Side-chain preferences of an antibody Fv modelled against a Nostoc HNH protein

A loop tryptophan, touched by two heavy-chain loops of the starting antibody Fv, stood out in the binding site of the target, an HNH endonuclease signature motif containing protein from an unclassified Nostoc. All structures and binding effects here were model predictions, and experiments might show otherwise.

Target sequence: MAHPNIDQRRHYVKILLGKGVYIDFKMKLEIGIIFACSHSAITADILALTRNKNLPTPHVSQNMRNKIRQRDGILCQYCGSKSLHKEYVVEHVIPASRGGVARPYNLVIACQSCNSIKGKSVWIPNNIEAITKDYSEWRIYIMELATNHQKII

Starting design: VH: QVQLQQPGAELVKPGASVKMSCKASGYTYPPYKMTWVKQRPGQGLEWIGDIAHGSGSTNYNEKFKSKATLTVDTSSSTAYMQLRSLTSEDSAVYYCARRPNVIPIDGPDEFYWGQGTSVTVSS VL: DIVLTQSPVSLAVSLGQRATISCRASESLYLLFFSLLYWYQQKPGQAPKLLIYRASNLQSGIPARFSGSGSRTDFTLTIHPVEADDVATYYCQQDRNNRWTFGGGTKLEIK

A model of the two together, with the target as the first chain:
Amino acid sequence: MAHPNIDQRRHYVKILLGKGVYIDFKMKLEIGIIFACSHSAITADILALTRNKNLPTPHVSQNMRNKIRQRDGILCQYCGSKSLHKEYVVEHVIPASRGGVARPYNLVIACQSCNSIKGKSVWIPNNIEAITKDYSEWRIYIMELATNHQKII
Amino acid sequence: QVQLQQPGAELVKPGASVKMSCKASGYTYPPYKMTWVKQRPGQGLEWIGDIAHGSGSTNYNEKFKSKATLTVDTSSSTAYMQLRSLTSEDSAVYYCARRPNVIPIDGPDEFYWGQGTSVTVSS
Amino acid sequence: DIVLTQSPVSLAVSLGQRATISCRASESLYLLFFSLLYWYQQKPGQAPKLLIYRASNLQSGIPARFSGSGSRTDFTLTIHPVEADDVATYYCQQDRNNRWTFGGGTKLEIK
Repeated sequence: MAHPNIDQRRHYVKILLGKGVYIDFKMKLEIGIIFACSHSAITADILALTRNKNLPTPHVSQNMRNKIRQRDGILCQYCGSKSLHKEYVVEHVIPASRGGVARPYNLVIACQSCNSIKGKSVWIPNNIEAITKDYSEWRIYIMELATNHQKII
Repeated sequence: QVQLQQPGAELVKPGASVKMSCKASGYTYPPYKMTWVKQRPGQGLEWIGDIAHGSGSTNYNEKFKSKATLTVDTSSSTAYMQLRSLTSEDSAVYYCARRPNVIPIDGPDEFYWGQGTSVTVSS
Repeated sequence: DIVLTQSPVSLAVSLGQRATISCRASESLYLLFFSLLYWYQQKPGQAPKLLIYRASNLQSGIPARFSGSGSRTDFTLTIHPVEADDVATYYCQQDRNNRWTFGGGTKLEIK
């Protein structure tokens, strides 16, 4: 098993905090097993991340919605249909229920049909490579979703 | 179960045009593109282009841009390919294939193929 | 365009033995953590039949004696054990750049 670097560990902690998860002592021990570190290292990550307003938020602000609509225009990023008279939704590529964050690299414009049918699945939108700001974070999370390896959590 | 219905055969004259259909039945989600493939007798597979079902956006192989026109009727779930200025080189089986417009990370890719339309261009 | 080179052009394999078909791409087919490489079986008069999706995933309904391996540019279809029903032409196909290309095909025969 390869030892993940501190950036990968902090990304995982950041995702949990962005979901509003309370990281208790038991979870710190479990995360420590995953990343081969002490629970004290996880506490330091939490403190470093909570000291800064760059933490992911669980909801999509109106300002964020406006940014995504300006970026994606009127096209559903899954089916390509145009929004002629009905405003499409801003939706999480990785669902919030599965740890998806409300950041531009995980948000796209989608029609209501695609959003509803997609549900808790993860679909790769047409513009994913163009919008991903932190490929490393997205890759780690997607690998965890797709892997057949056992996980402690 | 998704099925793609194509007419079995088309007999056409040189210089004419032919418009063939590919009708999808069954459930059409997740989002898909209808893709067209040419196969001459005893030859390999050659991609013509595709059309996104929802948007009608097309993507052509440069070799076929002047030969083929792809359209879609979303209300009937039918894609069309028109071939123009037919020659004997256009005699082939033409397949439609449905491919996902998206990649489902936690599920299989769902590719479906029609049985092909045999086009014969005879003088 | 991304060129796919299949080898061999044809092969003959005894029943119960292993058949190995190679596909090499002129550019990486890698997207995120998988490769957009697909394997098809085609019998005369029939449409291509998908065997393997995204390089290594067995399509539903396909026997486990078919397997795919490889990443980025070098890919392999393996059939083990080979059965009489496997006589067909096999194609690789890529979808990495939204412009499909196919390998030239490999004919499998029984010795």

Antibody residues carry the prefix H: (heavy) or L: (light), and target residues carry none. Numbering is sequential along each chain and follows no antibody scheme. Each step was made from, and compared with, the best design so far, called the incumbent.

Step 1 combined L:p.Tyr30Trp with L:p.Leu32Met and was predicted to weaken binding. In CDR-L1, L:Leu32 had rested against Ile124, while L:Tyr30 had made no consistent contact. The variant could not be placed reliably, so the bulkier ring and the more flexible methionine both remained possible causes. Neither was kept.

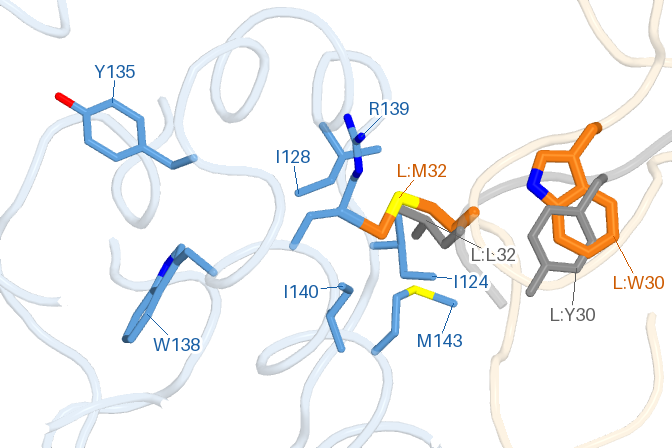
L:p.Tyr30Trp and L:p.Leu32Met, with old side chains gray, new ones orange, and target residues including Ile124, Trp138 and Arg139 blue. Here and below, any dashes link polar atoms that lie close in one sampled model; the discussion ignores those that don't recur across predictions.

In step 2, L:p.Arg96Gly was computed to be unfavorable and was dropped. L:Arg96 in CDR-L3 had formed a salt bridge with Glu129, and the glycine variant gave no dependable binding geometry. Loss of the charge pair was the likely cause, although glycine may also have loosened the loop.

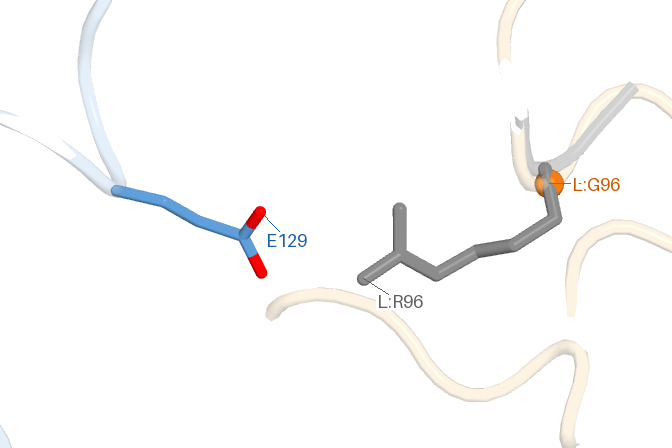
L:p.Arg96Gly, laid onto the earlier design's pose, with target Glu129.

H:p.Tyr29Thr, in step 3, was predicted to be tolerated without gain, and the incumbent stayed. Both side chains packed against Ile117 from CDR-H1, which suggested that this contact did not require an aromatic ring.

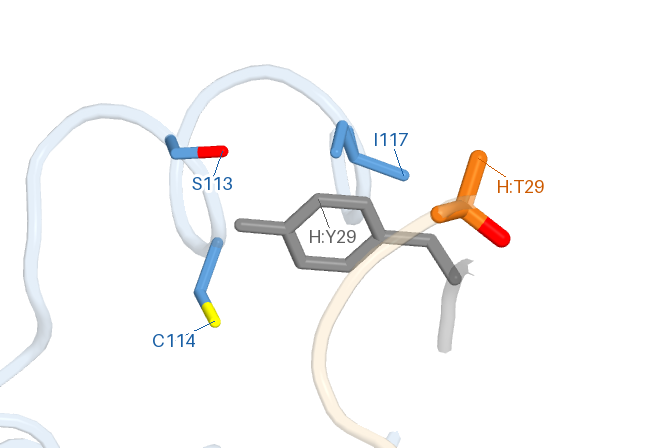
H:p.Tyr29Thr with target Ser113, Cys114 and Ile117.

Step 4 paired H:p.Asp106Asn with L:p.Leu29Val and was predicted to be damaging. H:Asp106 in CDR-H3 had formed a salt bridge with Arg98, whereas L:Leu29 in CDR-L1 had no stable contact. The variant's placement was uncertain. Removing the negative charge was a plausible cause, but the mutations were not separated, and both were discarded.

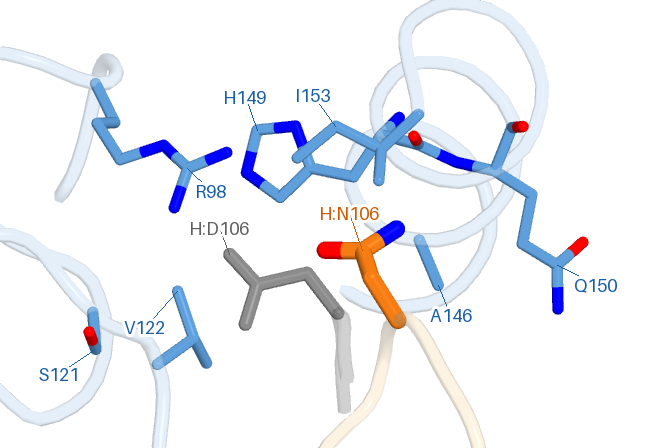
H:p.Asp106Asn with target residues including Arg98, Val122 and His149.

Step 5 introduced H:p.Gly54Ile, which was predicted to strengthen binding and entered the incumbent. The CDR-H2 glycine had made no lasting contact, whereas isoleucine packed against Cys79, probably covering nonpolar surface that had been out of reach. Elsewhere, the backbone of L:Leu32 gained a hydrogen bond to Arg139.

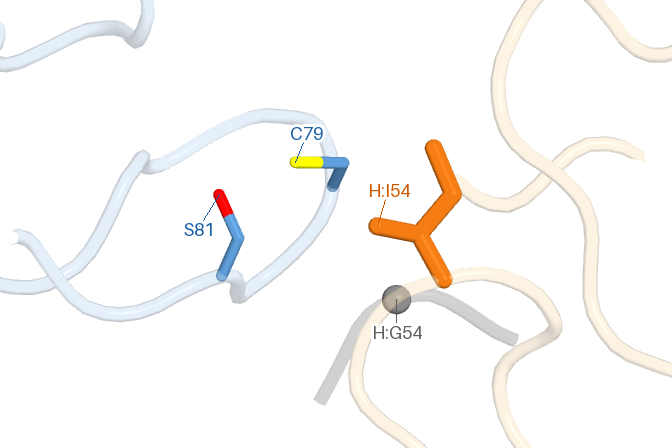
H:p.Gly54Ile with target Cys79 and Ser81.

In step 6, H:p.Ala52Leu and L:p.Leu31Tyr were together computed to be favorable, and both were carried forward. H:Leu52 in CDR-H2 grazed Cys79 and Gly80, where alanine had made no regular contact. L:Leu31 had packed against Glu129. Tyrosine kept that contact, added packing against Asn126 and hydrogen-bonded to the backbone of Pro125 and Asn126. A ring tipped with a hydroxyl appeared to suit this exposed backbone, though its share of the gain was not isolated. Meanwhile, L:Leu32 exchanged its contacts with Trp138 and Arg139 for packing against Glu129, and H:Ser55 eased away from Gly80.

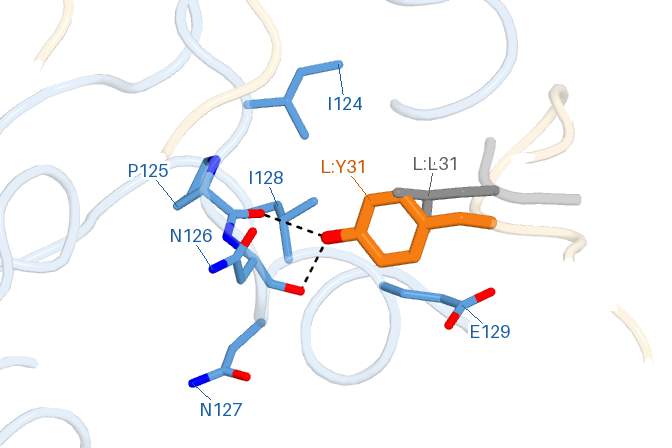
L:p.Leu31Tyr with target residues including Pro125, Asn126 and Glu129.

Step 7, H:p.Asn101Ile with L:p.Phe33Leu, was predicted to weaken binding greatly and was rejected. H:Asn101 in CDR-H3 had hydrogen-bonded to the Tyr78 backbone, and L:Phe33 in CDR-L1 had covered Ile142, Met143 and Ala146 on a helix. No trustworthy complex emerged for the variant. Leucine may have covered that hydrophobic patch less fully, or isoleucine may have fitted poorly beside polar backbone.

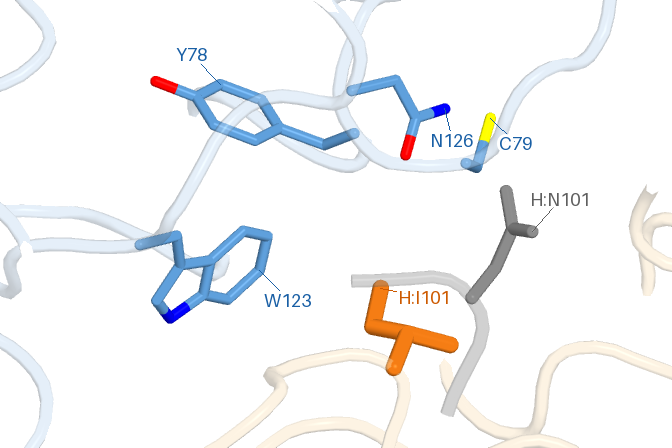
H:p.Asn101Ile with target Tyr78, Cys79, Trp123 and Asn126.

H:p.Tyr29Leu and H:p.Ser55Leu, made together in step 8, were computed to be highly unfavorable and were not retained. H:Tyr29 had lain against Cys114 and Ile117, and H:Ser55 in CDR-H2 had brushed Cys79, Gly80 and Ser81. The new contacts could not be established. Because threonine had been tolerated at H:29, crowding at H:55 was a reasonable guess, but leucine could have fitted badly at either position.

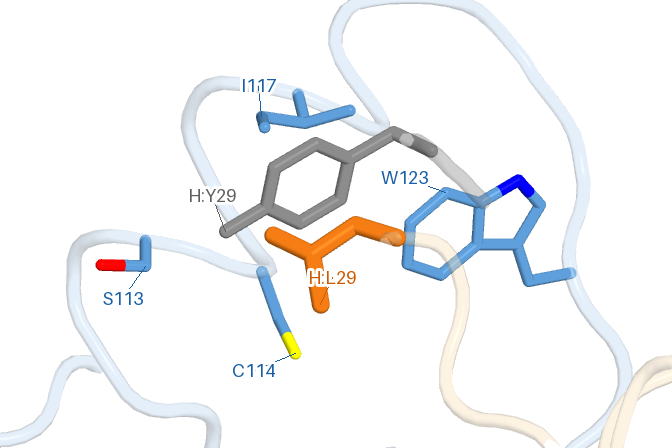
H:p.Tyr29Leu with target Ser113, Cys114, Ile117 and Trp123.

Step 9 combined H:p.Asn101Gly with H:p.Ile105Thr and was predicted to be severely damaging, leaving the incumbent in place. H:Ile105 in CDR-H3 had paired backbone to backbone with Val122 and nestled among Val122, Ile124, Ile142, Leu145 and Ala146. The variant lacked a well-defined binding mode. The smaller, polar threonine probably suited that hydrophobic pocket poorly, while glycine removed the side chain that had bonded to Tyr78 and may have made the loop more mobile.

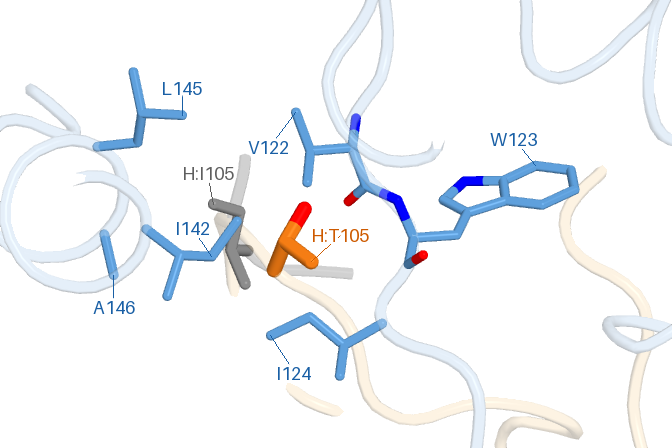
H:p.Ile105Thr, laid onto the earlier design's pose, with target residues including Val122, Ile124, Ile142 and Leu145.

In step 10, L:p.Arg96Gly with L:p.Asn98Gln was predicted to weaken binding sharply and was set aside. L:Arg96 had still paired with Glu129, and its CDR-L3 neighbor L:Asn98 had only skimmed Asn126. The variant could not be positioned with confidence. The result agreed with step 2 on the value of the arginine, although the glutamine may have added to the loss.

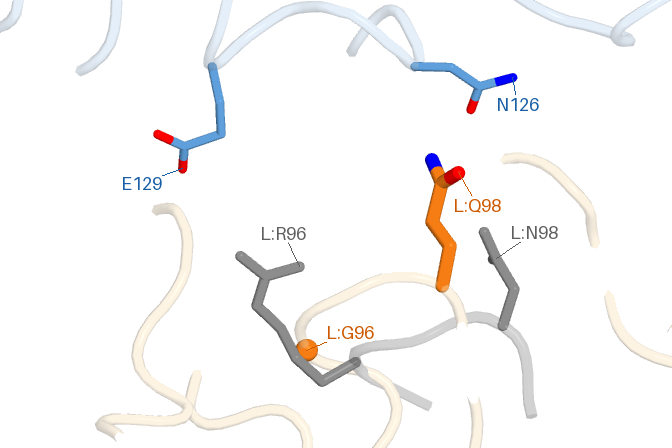
L:p.Arg96Gly and L:p.Asn98Gln with target Asn126 and Glu129.

Step 11 paired H:p.Lys33Arg with H:p.Pro104Asn and was predicted to be advantageous, so both joined the incumbent. Neither lysine nor arginine at H:33 in CDR-H1 engaged the target consistently. In CDR-H3, proline had made only glancing contact with Val122 and Trp123, whereas asparagine packed against Trp123. L:Leu32 lost its contact with Glu129. Removing proline's constraint may have let the loop settle against the tryptophan, but an indirect effect of the arginine was not excluded.

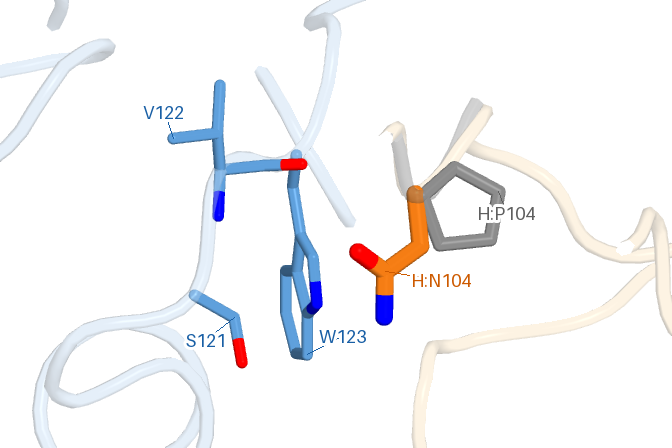
H:p.Pro104Asn with target Ser121, Val122 and Trp123.

For step 12, H:p.Ile103Met with H:p.Ile105Tyr was computed to be strongly unfavorable, and neither was adopted. The two CDR-H3 positions kept their backbone hydrogen bonds to Ile124 and Val122, respectively, and methionine added packing against Ile124. H:Tyr105, however, touched only Val122, losing Ile124, Ile142, Leu145 and Ala146. The ring was probably too large for the pocket, though methionine may also have carried a cost.

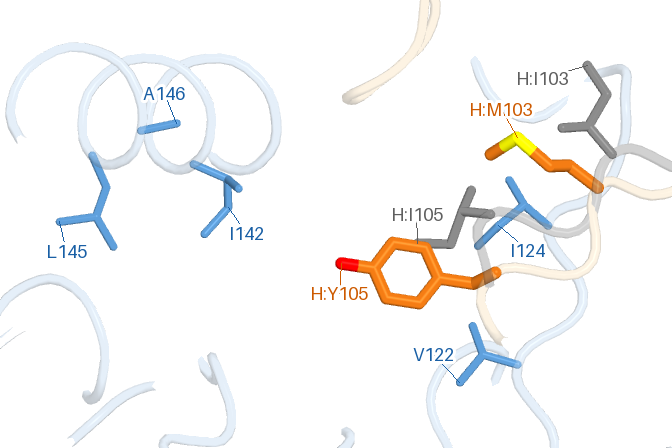
H:p.Ile103Met and H:p.Ile105Tyr with target Val122, Ile124, Ile142, Leu145 and Ala146.

H:p.Leu52Ile, in step 13, was computed to be roughly neutral, and leucine was retained. Leucine had lightly touched Cys79 and Gly80, and isoleucine just reached Cys79. Such marginal contact seemed insensitive to where the side chain branched.

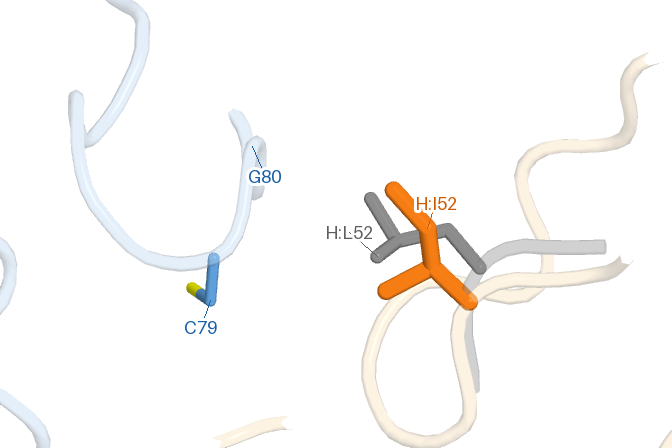
H:p.Leu52Ile with target Cys79 and Gly80.

Step 14 introduced H:p.Asn101Ser, which was predicted to be tolerated but did not displace the incumbent. Serine lost the hydrogen bond to the Tyr78 backbone and merely brushed Tyr78 and Asn126, and H:Pro31 also lost its packing against Tyr78. The hydrogen bond therefore appeared dispensable. This pointed toward the partner mutations in steps 7 and 9, although isoleucine and glycine were never tested alone at H:101.

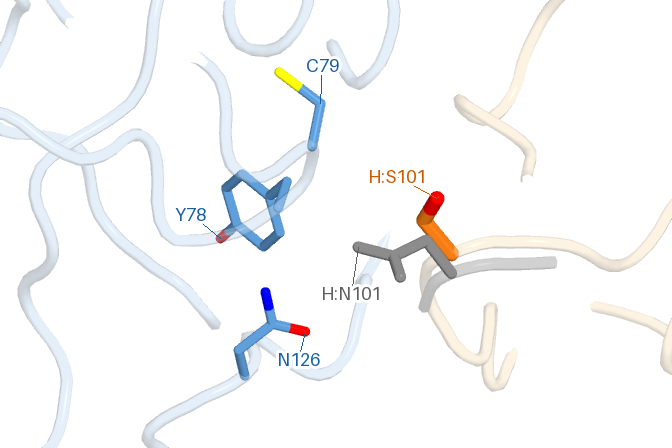
H:p.Asn101Ser with target Tyr78, Cys79 and Asn126.

The best design overall came from step 11 and carried H:p.Lys33Arg, H:p.Ala52Leu, H:p.Gly54Ile, H:p.Pro104Asn and L:p.Leu31Tyr. It was computed to be far more favorable than the start, with moderate confidence in the modelled interface.

Final design: VH: QVQLQQPGAELVKPGASVKMSCKASGYTYPPYRMTWVKQRPGQGLEWIGDILHISGSTNYNEKFKSKATLTVDTSSSTAYMQLRSLTSEDSAVYYCARRPNVINIDGPDEFYWGQGTSVTVSS VL: DIVLTQSPVSLAVSLGQRATISCRASESLYYLFFSLLYWYQQKPGQAPKLLIYRASNLQSGIPARFSGSGSRTDFTLTIHPVEADDVATYYCQQDRNNRWTFGGGTKLEIK

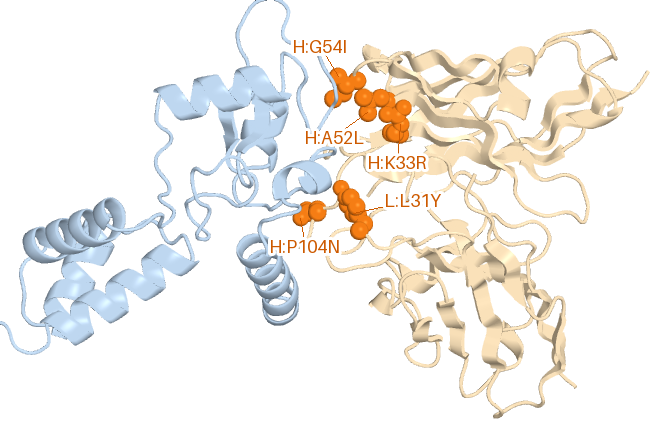
The whole final complex, with the target pale blue, the binder pale orange and the side chains that differ from the start as orange spheres.

Overall, the predictions favored a CDR-H3 that paired its backbone with Ile124 and Val122 through H:103 and H:105, with isoleucine at H:105 filling the adjacent hydrophobic pocket. H:Pro30, H:Pro31, H:Val102 and H:Asn104 surrounded Trp123, and the aromatic L:Phe33 covered the helix at Ile142, Met143 and Ala146. Complementary charges flanked this core: L:Arg96 against Glu129, supported by a single mutation, and H:Asp106 against Arg98, supported only by a pair. The predictions also favored a branched hydrophobic side chain at H:54 against Cys79 and, alongside leucine at H:52, tyrosine at L:31 near Ile124 and Glu129. There was latitude for threonine at H:29, isoleucine at H:52 and serine at H:101. The clearest change to avoid was removal of the L:96 arginine. Paired mutations further argued against neutralizing H:106, placing a small polar or bulky aromatic residue at H:105, shrinking L:33, or putting leucine at both H:29 and H:55.